Substitutions in a minibinder against a bacterial PAS fold-containing protein

The target is a PAS fold-containing protein from bacteria.

Target sequence: MVDSKVIEAFHLMWGNFPEPVMLVHKSREILAVNEACSSFGGAAGTKCSDKGSPEQHKGCLANKALATQKATYSKNKSGEKEVIGYWLPLTGYPEIYVHFGIGTTIDYNNLPQ

Starting minibinder: GEEDSSDFYASFSSKRLKKMIQVFLESMLEALEKAFPDEKDSDTYKNLKEAIDQIMEAAENDDDEEHLFLIRQMVVDFQQYMMFIIIQSN

Structure prediction before any mutation:
């Protein structure tokens, strides 16, 4: 059972973040999603693999982040988009991490100066 | 090496990195105001706000892609630290 303070803090910190963000348990259960993630099709209570992501890459980096308690990253291309995935462990809650991809919904290459 | 540097920076120009940093920092400012609406005099609020503003200014005044990438990594770590502070405060 996840401390409700963690869920509340996730929504305060990441709720208005413009890219999809997930709060994930080491079991790969999605504990919470932000609004951008909901609009992208993510939902709390599902497993991370249920979204059709490359599980072998996400799983390895998520496990490494949890084991080391240090952030891990991946660089990917999705079509013409360049996405950097992050797996961020949560201090005080070693079985939980925040996961998101920068560039998933925003094209930073075409932003005005 | 250069191959690593080229692969690293091929995904991110300085303009792109500055915008990524800006998006993170603006989101953190909104989160700060929502998490601490009546605590603008507290040391916690002031320290977080000052850190965000200093990072934002540093990124705007830098054009080196390697520096900007390091700043972006620091911003991601700071956002997790800020989440931890919010948990402790709520």
């Amino acid at each position: 059972m996840v401390d409700s303070k963690v869920i509340e803090a996730f929504h305060l910190m990441w709720g208005n973040f413009p890219e999809p963000v997930m709060l994930v348990h080491k079991s790969r259960e999605i504990l919470a999603v932000n609004e951008a993630c909901s609009s992208f099709g993510g939902a709390a209570g599902t497993k991370c693999s249920d979204k059709g992501s490359p599980e072998q890459h996400k799983g390895c980096l998520a496990n490494k982040a949890l084991a080391t308690q240090k952030a891990t990253y991946s660089k990917n291309k999705s079509g013409e988009k360049e996405v950097i995935g992050y797996w961020l462990p949560l201090t005080g809650y070693p079985e939980i991490y925040v996961h998101f991809g920068i560039g998933t919904t925003i094209d930073y290459n075409n932003l005005p100066q | 090496g250069e191959e690593d540097s080229s692969d690293f920076y091929a995904s991110f120009s300085s303009k792109r990195l500055k915008k990524m940093i800006q998006v993170f920092l603006e989101s953190m400012l909104e989160a700060l105001e929502k998490a601490f609406p009546d605590e603008k005099d507290s040391d916690t609020y002031k320290n977080l706000k000052e850190a965000i503003d200093q990072i934002m200014e540093a990124a705007e005044n830098d054009d080196d892609e390697e520096h900007l990438f390091l700043i972006r990594q620091m911003v991601v770590d700071f956002q997790q630290y800020m989440m931890f502070i919010i948990i402790q405060s709520n």

All structures and outcomes here are computed rather than measured, so real binding may differ.

1. K19L/Q80Y is a far poorer predicted binder than the starting design, which remains the running best. In the binder's first helix, K19 lies against target Y108 and L111, whereas leucine keeps only L111. In the third helix, tyrosine preserves the contact of Q80 with target L88 but loses its hydrogen bond to the backbone of P89. Either loss could matter, and new contacts between binder E30 and target N16 do not compensate.

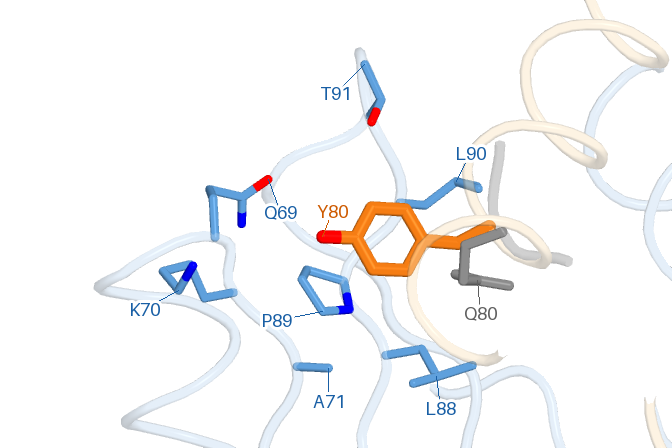
Q80Y near target L88, P89 and L90, with the old side chain in gray, the new one in orange and target residues in blue. Only one of the repeated predictions is pictured each time, with dashes for its possible hydrogen bonds; only those that persist from model to model count as bonds in the text.

2. M83F improves predicted binding and becomes the running best. Methionine, in the third helix, already touches target A9, F10, L90 and V98. Phenylalanine keeps these and also reaches M13, W14 and L23. The broad, rigid ring probably fills this hydrophobic pocket between the target's helix and strands more completely.

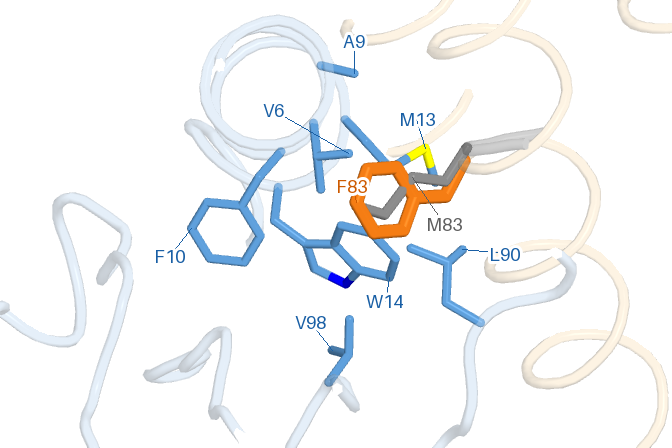
M83F among target A9, F10, M13, W14, L90 and V98.

3. With A35F/Q73M/F83I, the design becomes a much poorer predicted binder, and the model cannot place it reliably on the target. Binder A35 only grazed target L12, but Q73 hydrogen-bonded to target Y86, which methionine is poorly suited to do. Isoleucine also removes the ring from the pocket at position 83. This variant alone cannot show which change is responsible.

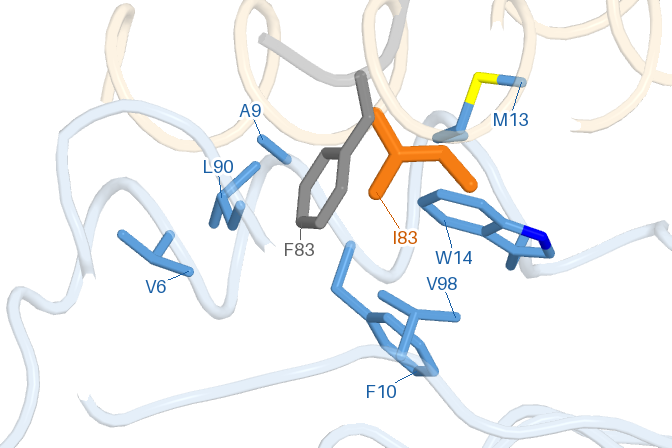
F83I laid onto the running best's pose, with target A9, F10, M13, W14, L90 and V98.

4. S27D/E30H/I86F also gives a far poorer predicted binder. Aspartate stays against target F17 and adds P18, histidine loses the faint contact of E30 with target N16, and phenylalanine meets target A9, L12 and M13 just as isoleucine did. The binder shifts, and its A31 leaves target M13. A negative charge beside nonpolar F17 and P18 may be costly, though the substitutions are not separated.

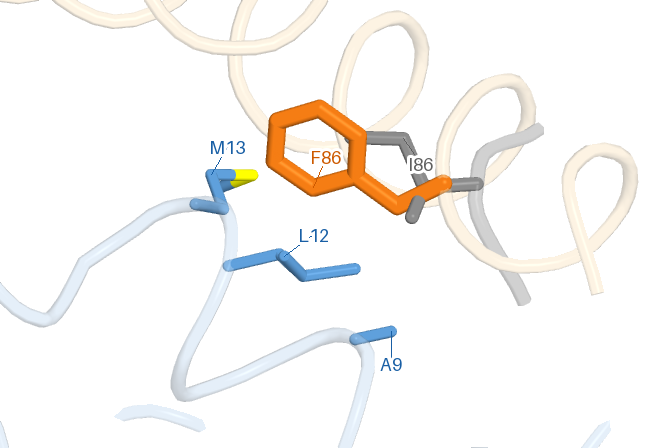
I86F beside target A9, L12 and M13.

5. F83I on its own yields a far poorer predicted binder, with no dependable placement on the target. This substitution is therefore enough to account for a failure like that of variant 3. Isoleucine is hydrophobic, but it is short and branches next to the backbone. It probably cannot reach into the pocket as phenylalanine or the original methionine can.

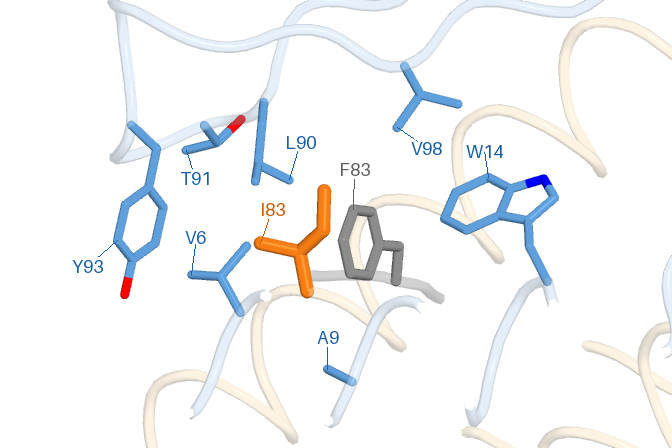
F83I laid onto the running best's pose, near target V6, A9, W14, L90 and V98.

6. The variant F24M/K34M/V76M is a poorer predicted binder than the running best. M24 keeps target F17 and I102 and adds F100, while M34 loses the marginal contacts of lysine with target L12 and N16. In the third helix, M76 keeps target L88 but trades Y86 for A71 and P89. The binder moves, and its Q73 loses both the contact with target Y73 and the hydrogen bond to Y86. One possible reading is that the longer side chain at 76 pushes the helix off these tyrosines.

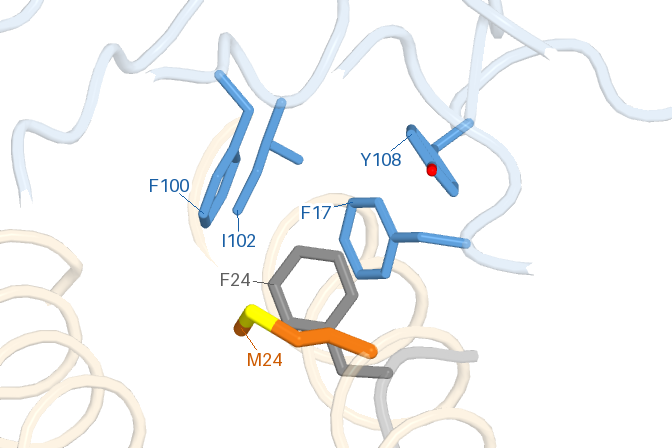
F24M with target F17, F100, I102 and Y108.

7. K19N/Q80M makes a better predicted binder, and both substitutions join F83 in the running best. Asparagine keeps target Y108 and L111 and adds a hydrogen bond to the backbone of Y108. Methionine gives up the backbone hydrogen bonds of Q80 but extends from target L88 to W14, L90 and V98. Binder K15 also gains a hydrogen bond to the backbone of target N109. Either substitution could drive the gain. In hindsight, losing the hydrogen bond at 80 seems an insufficient explanation for variant 1, since a flexible side chain reaching nonpolar surface does well without it.

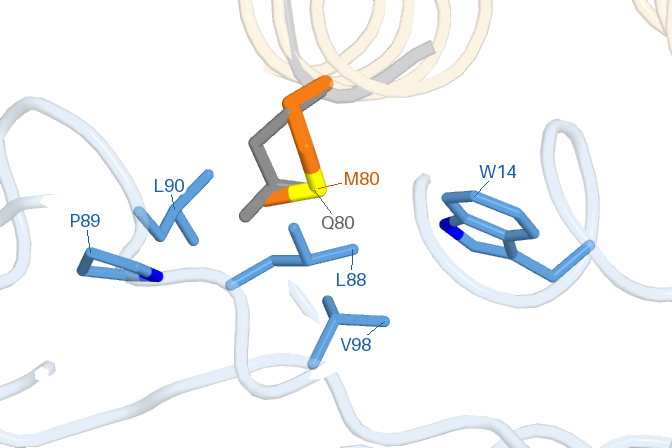
Q80M among target W14, L88, P89, L90 and V98.

8. Introducing F12R/S27R leaves a far poorer predicted binder whose position on the target is uncertain. Binder F12 rested on target I84, and S27 on target F17. Both nonpolar partners would now face long, charged side chains that are expensive to strip of water. That is a plausible cause, but neither arginine is tested alone.

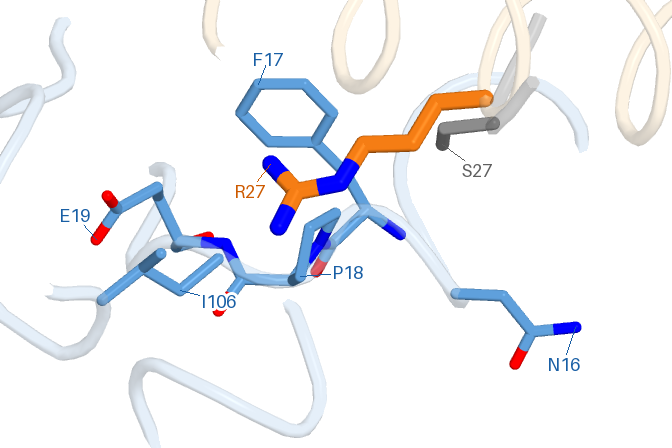
S27R laid onto the running best's pose, near target N16, F17, P18 and E19.

9. F8Y/F24H/E30W leaves predicted binding about the same, and the running best stands. Tyrosine, in the binder's opening loop, loses the contact of F8 with target K75. Histidine keeps target F17 and I102 and adds F100, and tryptophan settles against target N16. Position 24 seems to tolerate a more polar side chain, although gains and losses could be cancelling.

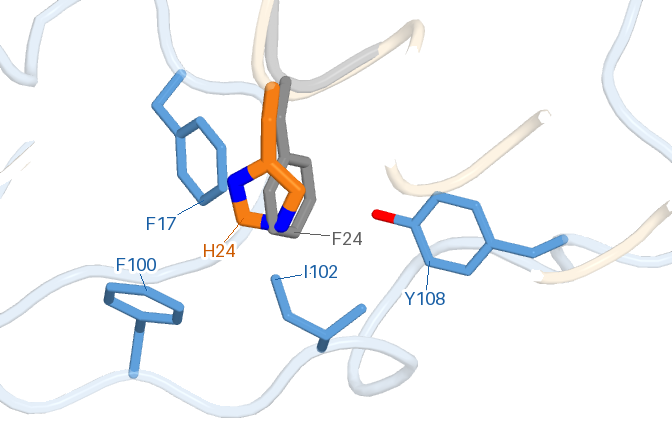
F24H with target F17, F100, I102 and Y108.

10. D7E/R16V/A31S is neither a better nor a poorer predicted binder, and it is not kept. Position 7 loses a fleeting contact with target K75. Valine gives up the salt bridge from R16 to target E82 but still touches Y108 and N109. Serine stays against target M13 and adds hydrogen bonds to N16 and the backbone of L12 and M13. These may offset the lost salt bridge, or such polar contacts may contribute little because water competes for them.

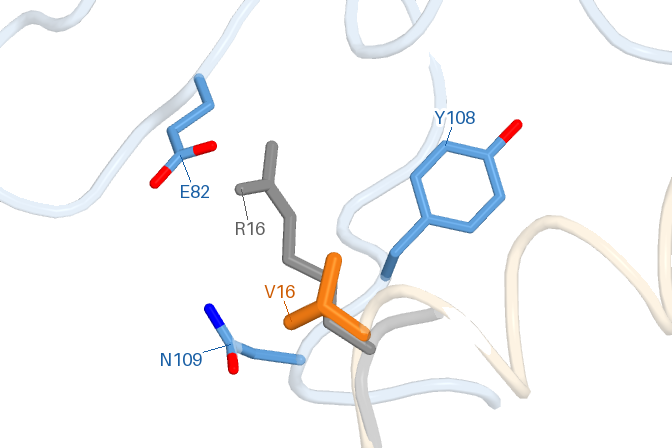
R16V near target E82, Y108 and N109.

11. F83M/F84Y gives a comparable predicted binder, so F83 and F84 stay. Methionine holds target A9, F10, M13 and L90 but lets go of L23 and V98, while tyrosine rests on target T91 as phenylalanine did. Given variant 2, a decline might be expected. Binder M80 may now cover part of the same pocket, or Y84 may compensate, but the contacts do not settle this.

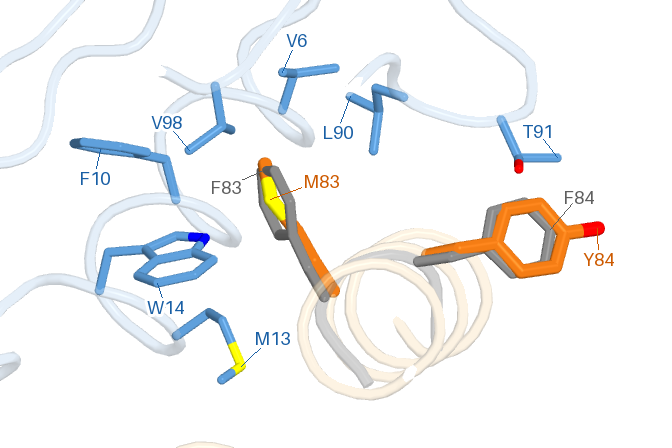
F83M/F84Y with target F10, M13, W14, L90, T91 and V98.

12. Predicted binding is essentially unchanged by K15I/Q79N, which is not carried forward. Isoleucine cannot make the hydrogen bond from K15 to the backbone of target N109, and only brushes Y108 and N109. Asparagine, though shorter than glutamine, still lies against target M13 and W14. The lysine's hydrogen bond thus appears dispensable.

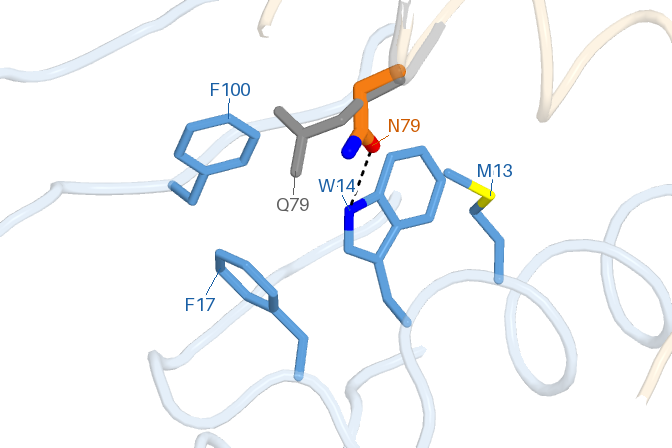
Q79N near target M13, W14, F17 and F100.

13. Q79R alone is about as good a predicted binder as the running best, which keeps glutamine. Arginine maintains the contacts with target M13 and W14 and adds a hydrogen bond to the backbone of M13. With glutamine, asparagine and arginine all tolerated, covering these two target residues probably matters more than length or charge.

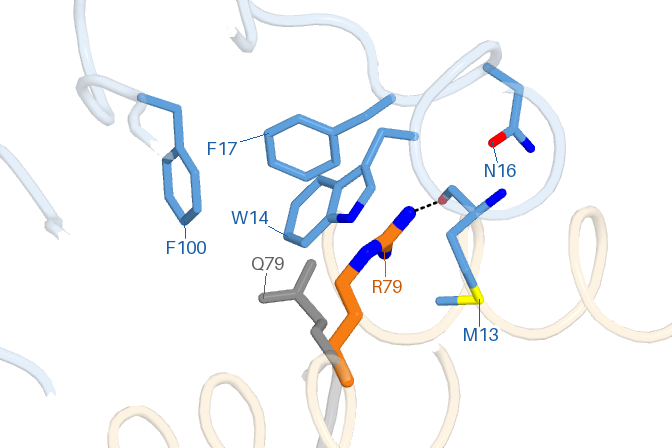
Q79R near target M13, W14, N16 and F17.

14. F8V/F24R/S27Y produces a better predicted binder, and all three substitutions enter the running best. Valine drops the loop's contact with target K75. R24 lies along target F17, F100 and I102, where its aliphatic stem and flat guanidinium group could stand in for a ring. Y27 spreads across target N16, F17 and P18, where serine touched only F17. Binder R72 also gains target I84 as binder F12 leaves it. Methionine and histidine made the same contacts at 24 in variants that did not improve, so the tyrosine is an appealing explanation, but it is not isolated.

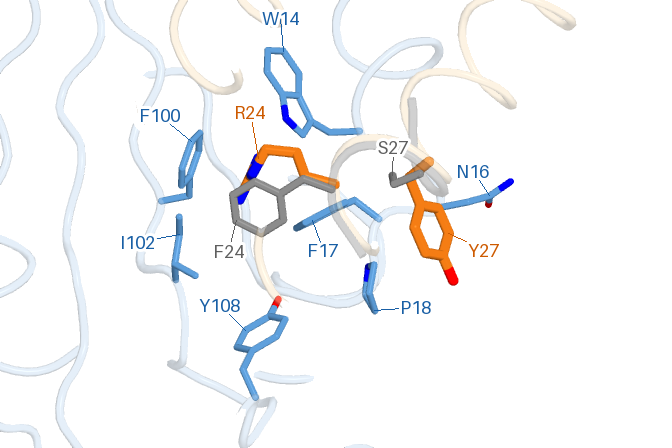
F24R/S27Y with target N16, F17, P18, F100 and I102.

15. M20L/I86F makes little difference to predicted binding and is set aside. Leucine touches target I102 and Y108 just as methionine does. Phenylalanine keeps target M13 and exchanges A9 for L12, while binder F83 loses M13. Both sites seem to accept another hydrophobic shape. This suggests that I86F was not the main problem in variant 4, although the surrounding sequence now differs.

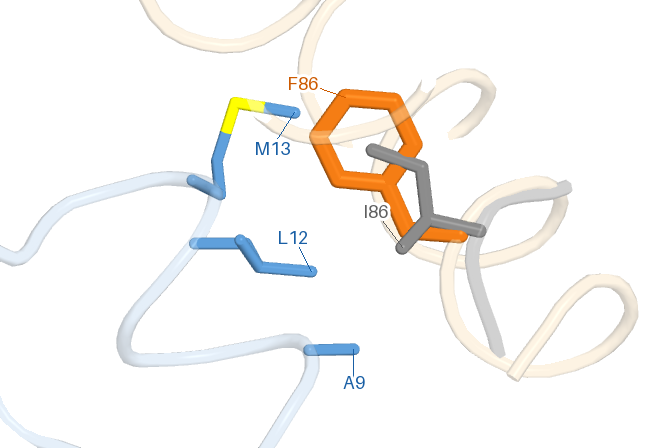
I86F next to target A9, L12 and M13.

16. K15G/F83K is a much poorer predicted binder, for which the model finds no convincing arrangement on the target. Glycine removes the side-chain hydrogen bond to target N109 and may loosen the first helix. Lysine would put a charge in the hydrophobic pocket that F83 fills. Since variant 12 tolerated losing K15, the charge at 83 is the likelier cause.

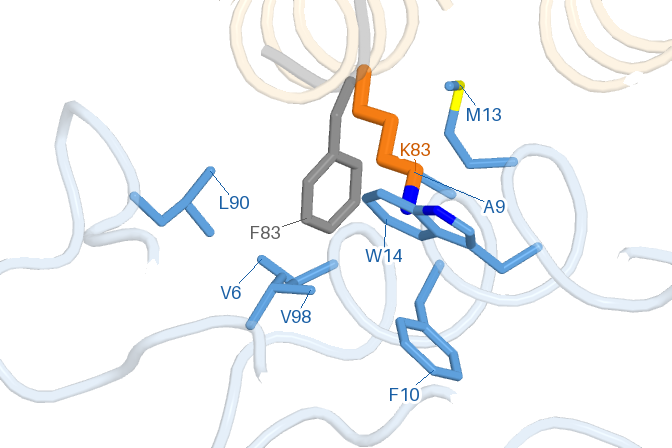
F83K laid onto the running best's pose, with target A9, F10, M13, W14, L90 and V98.

The best design overall is variant 14, which carries F8V/K19N/F24R/S27Y/Q80M/M83F. It is a far better predicted binder than the starting design, and its interface is modelled with confidence.

Final minibinder: GEEDSSDVYASFSSKRLKNMIQVRLEYMLEALEKAFPDEKDSDTYKNLKEAIDQIMEAAENDDDEEHLFLIRQMVVDFQMYMFFIIIQSN

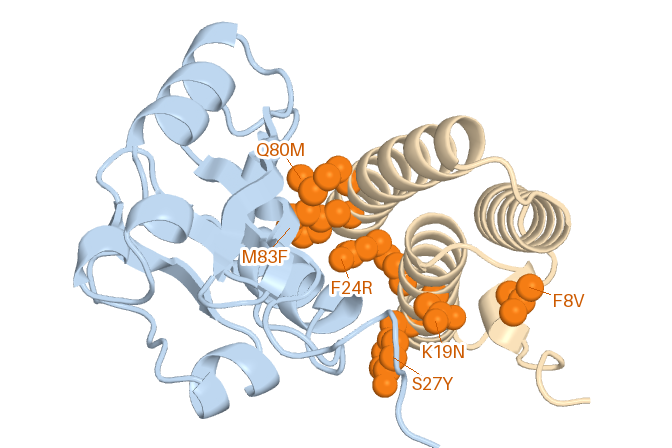
The final complex, with the target in pale blue, the binder in pale orange and the side chains that differ from the start as orange spheres.

Against this target, the predictions favor a hydrophobic anchor on the binder's third helix. Position 83 has the clearest evidence: it needs a nonpolar side chain that reaches into the pocket of target A9, F10, M13, W14, L23, L90 and V98. Phenylalanine is preferred, and methionine can serve. Binder M80 and I87 extend this nonpolar patch. Further along, the best design keeps a compact V76 against target Y86 and L88, with R72 and Q73 hydrogen-bonding to Y86.

On the first helix, the favored combination has asparagine at 19 to meet the backbone of target Y108, a hydrophobic residue at 20 against target I102 and Y108, and tyrosine at 27 over target N16, F17 and P18. Position 24 needs to cover target F17 and I102 but can be polar or charged. Binder positions 8, 15, 16, 79 and 86 appear permissive, and extra hydrogen bonds alone do not reliably help.

The predictions argue most firmly against a short, branched side chain at 83. Charge at 83 or 27, arginine at 12, tyrosine at 80, leucine at 19 and methionine at 76 also warrant caution, though each appears only alongside other substitutions.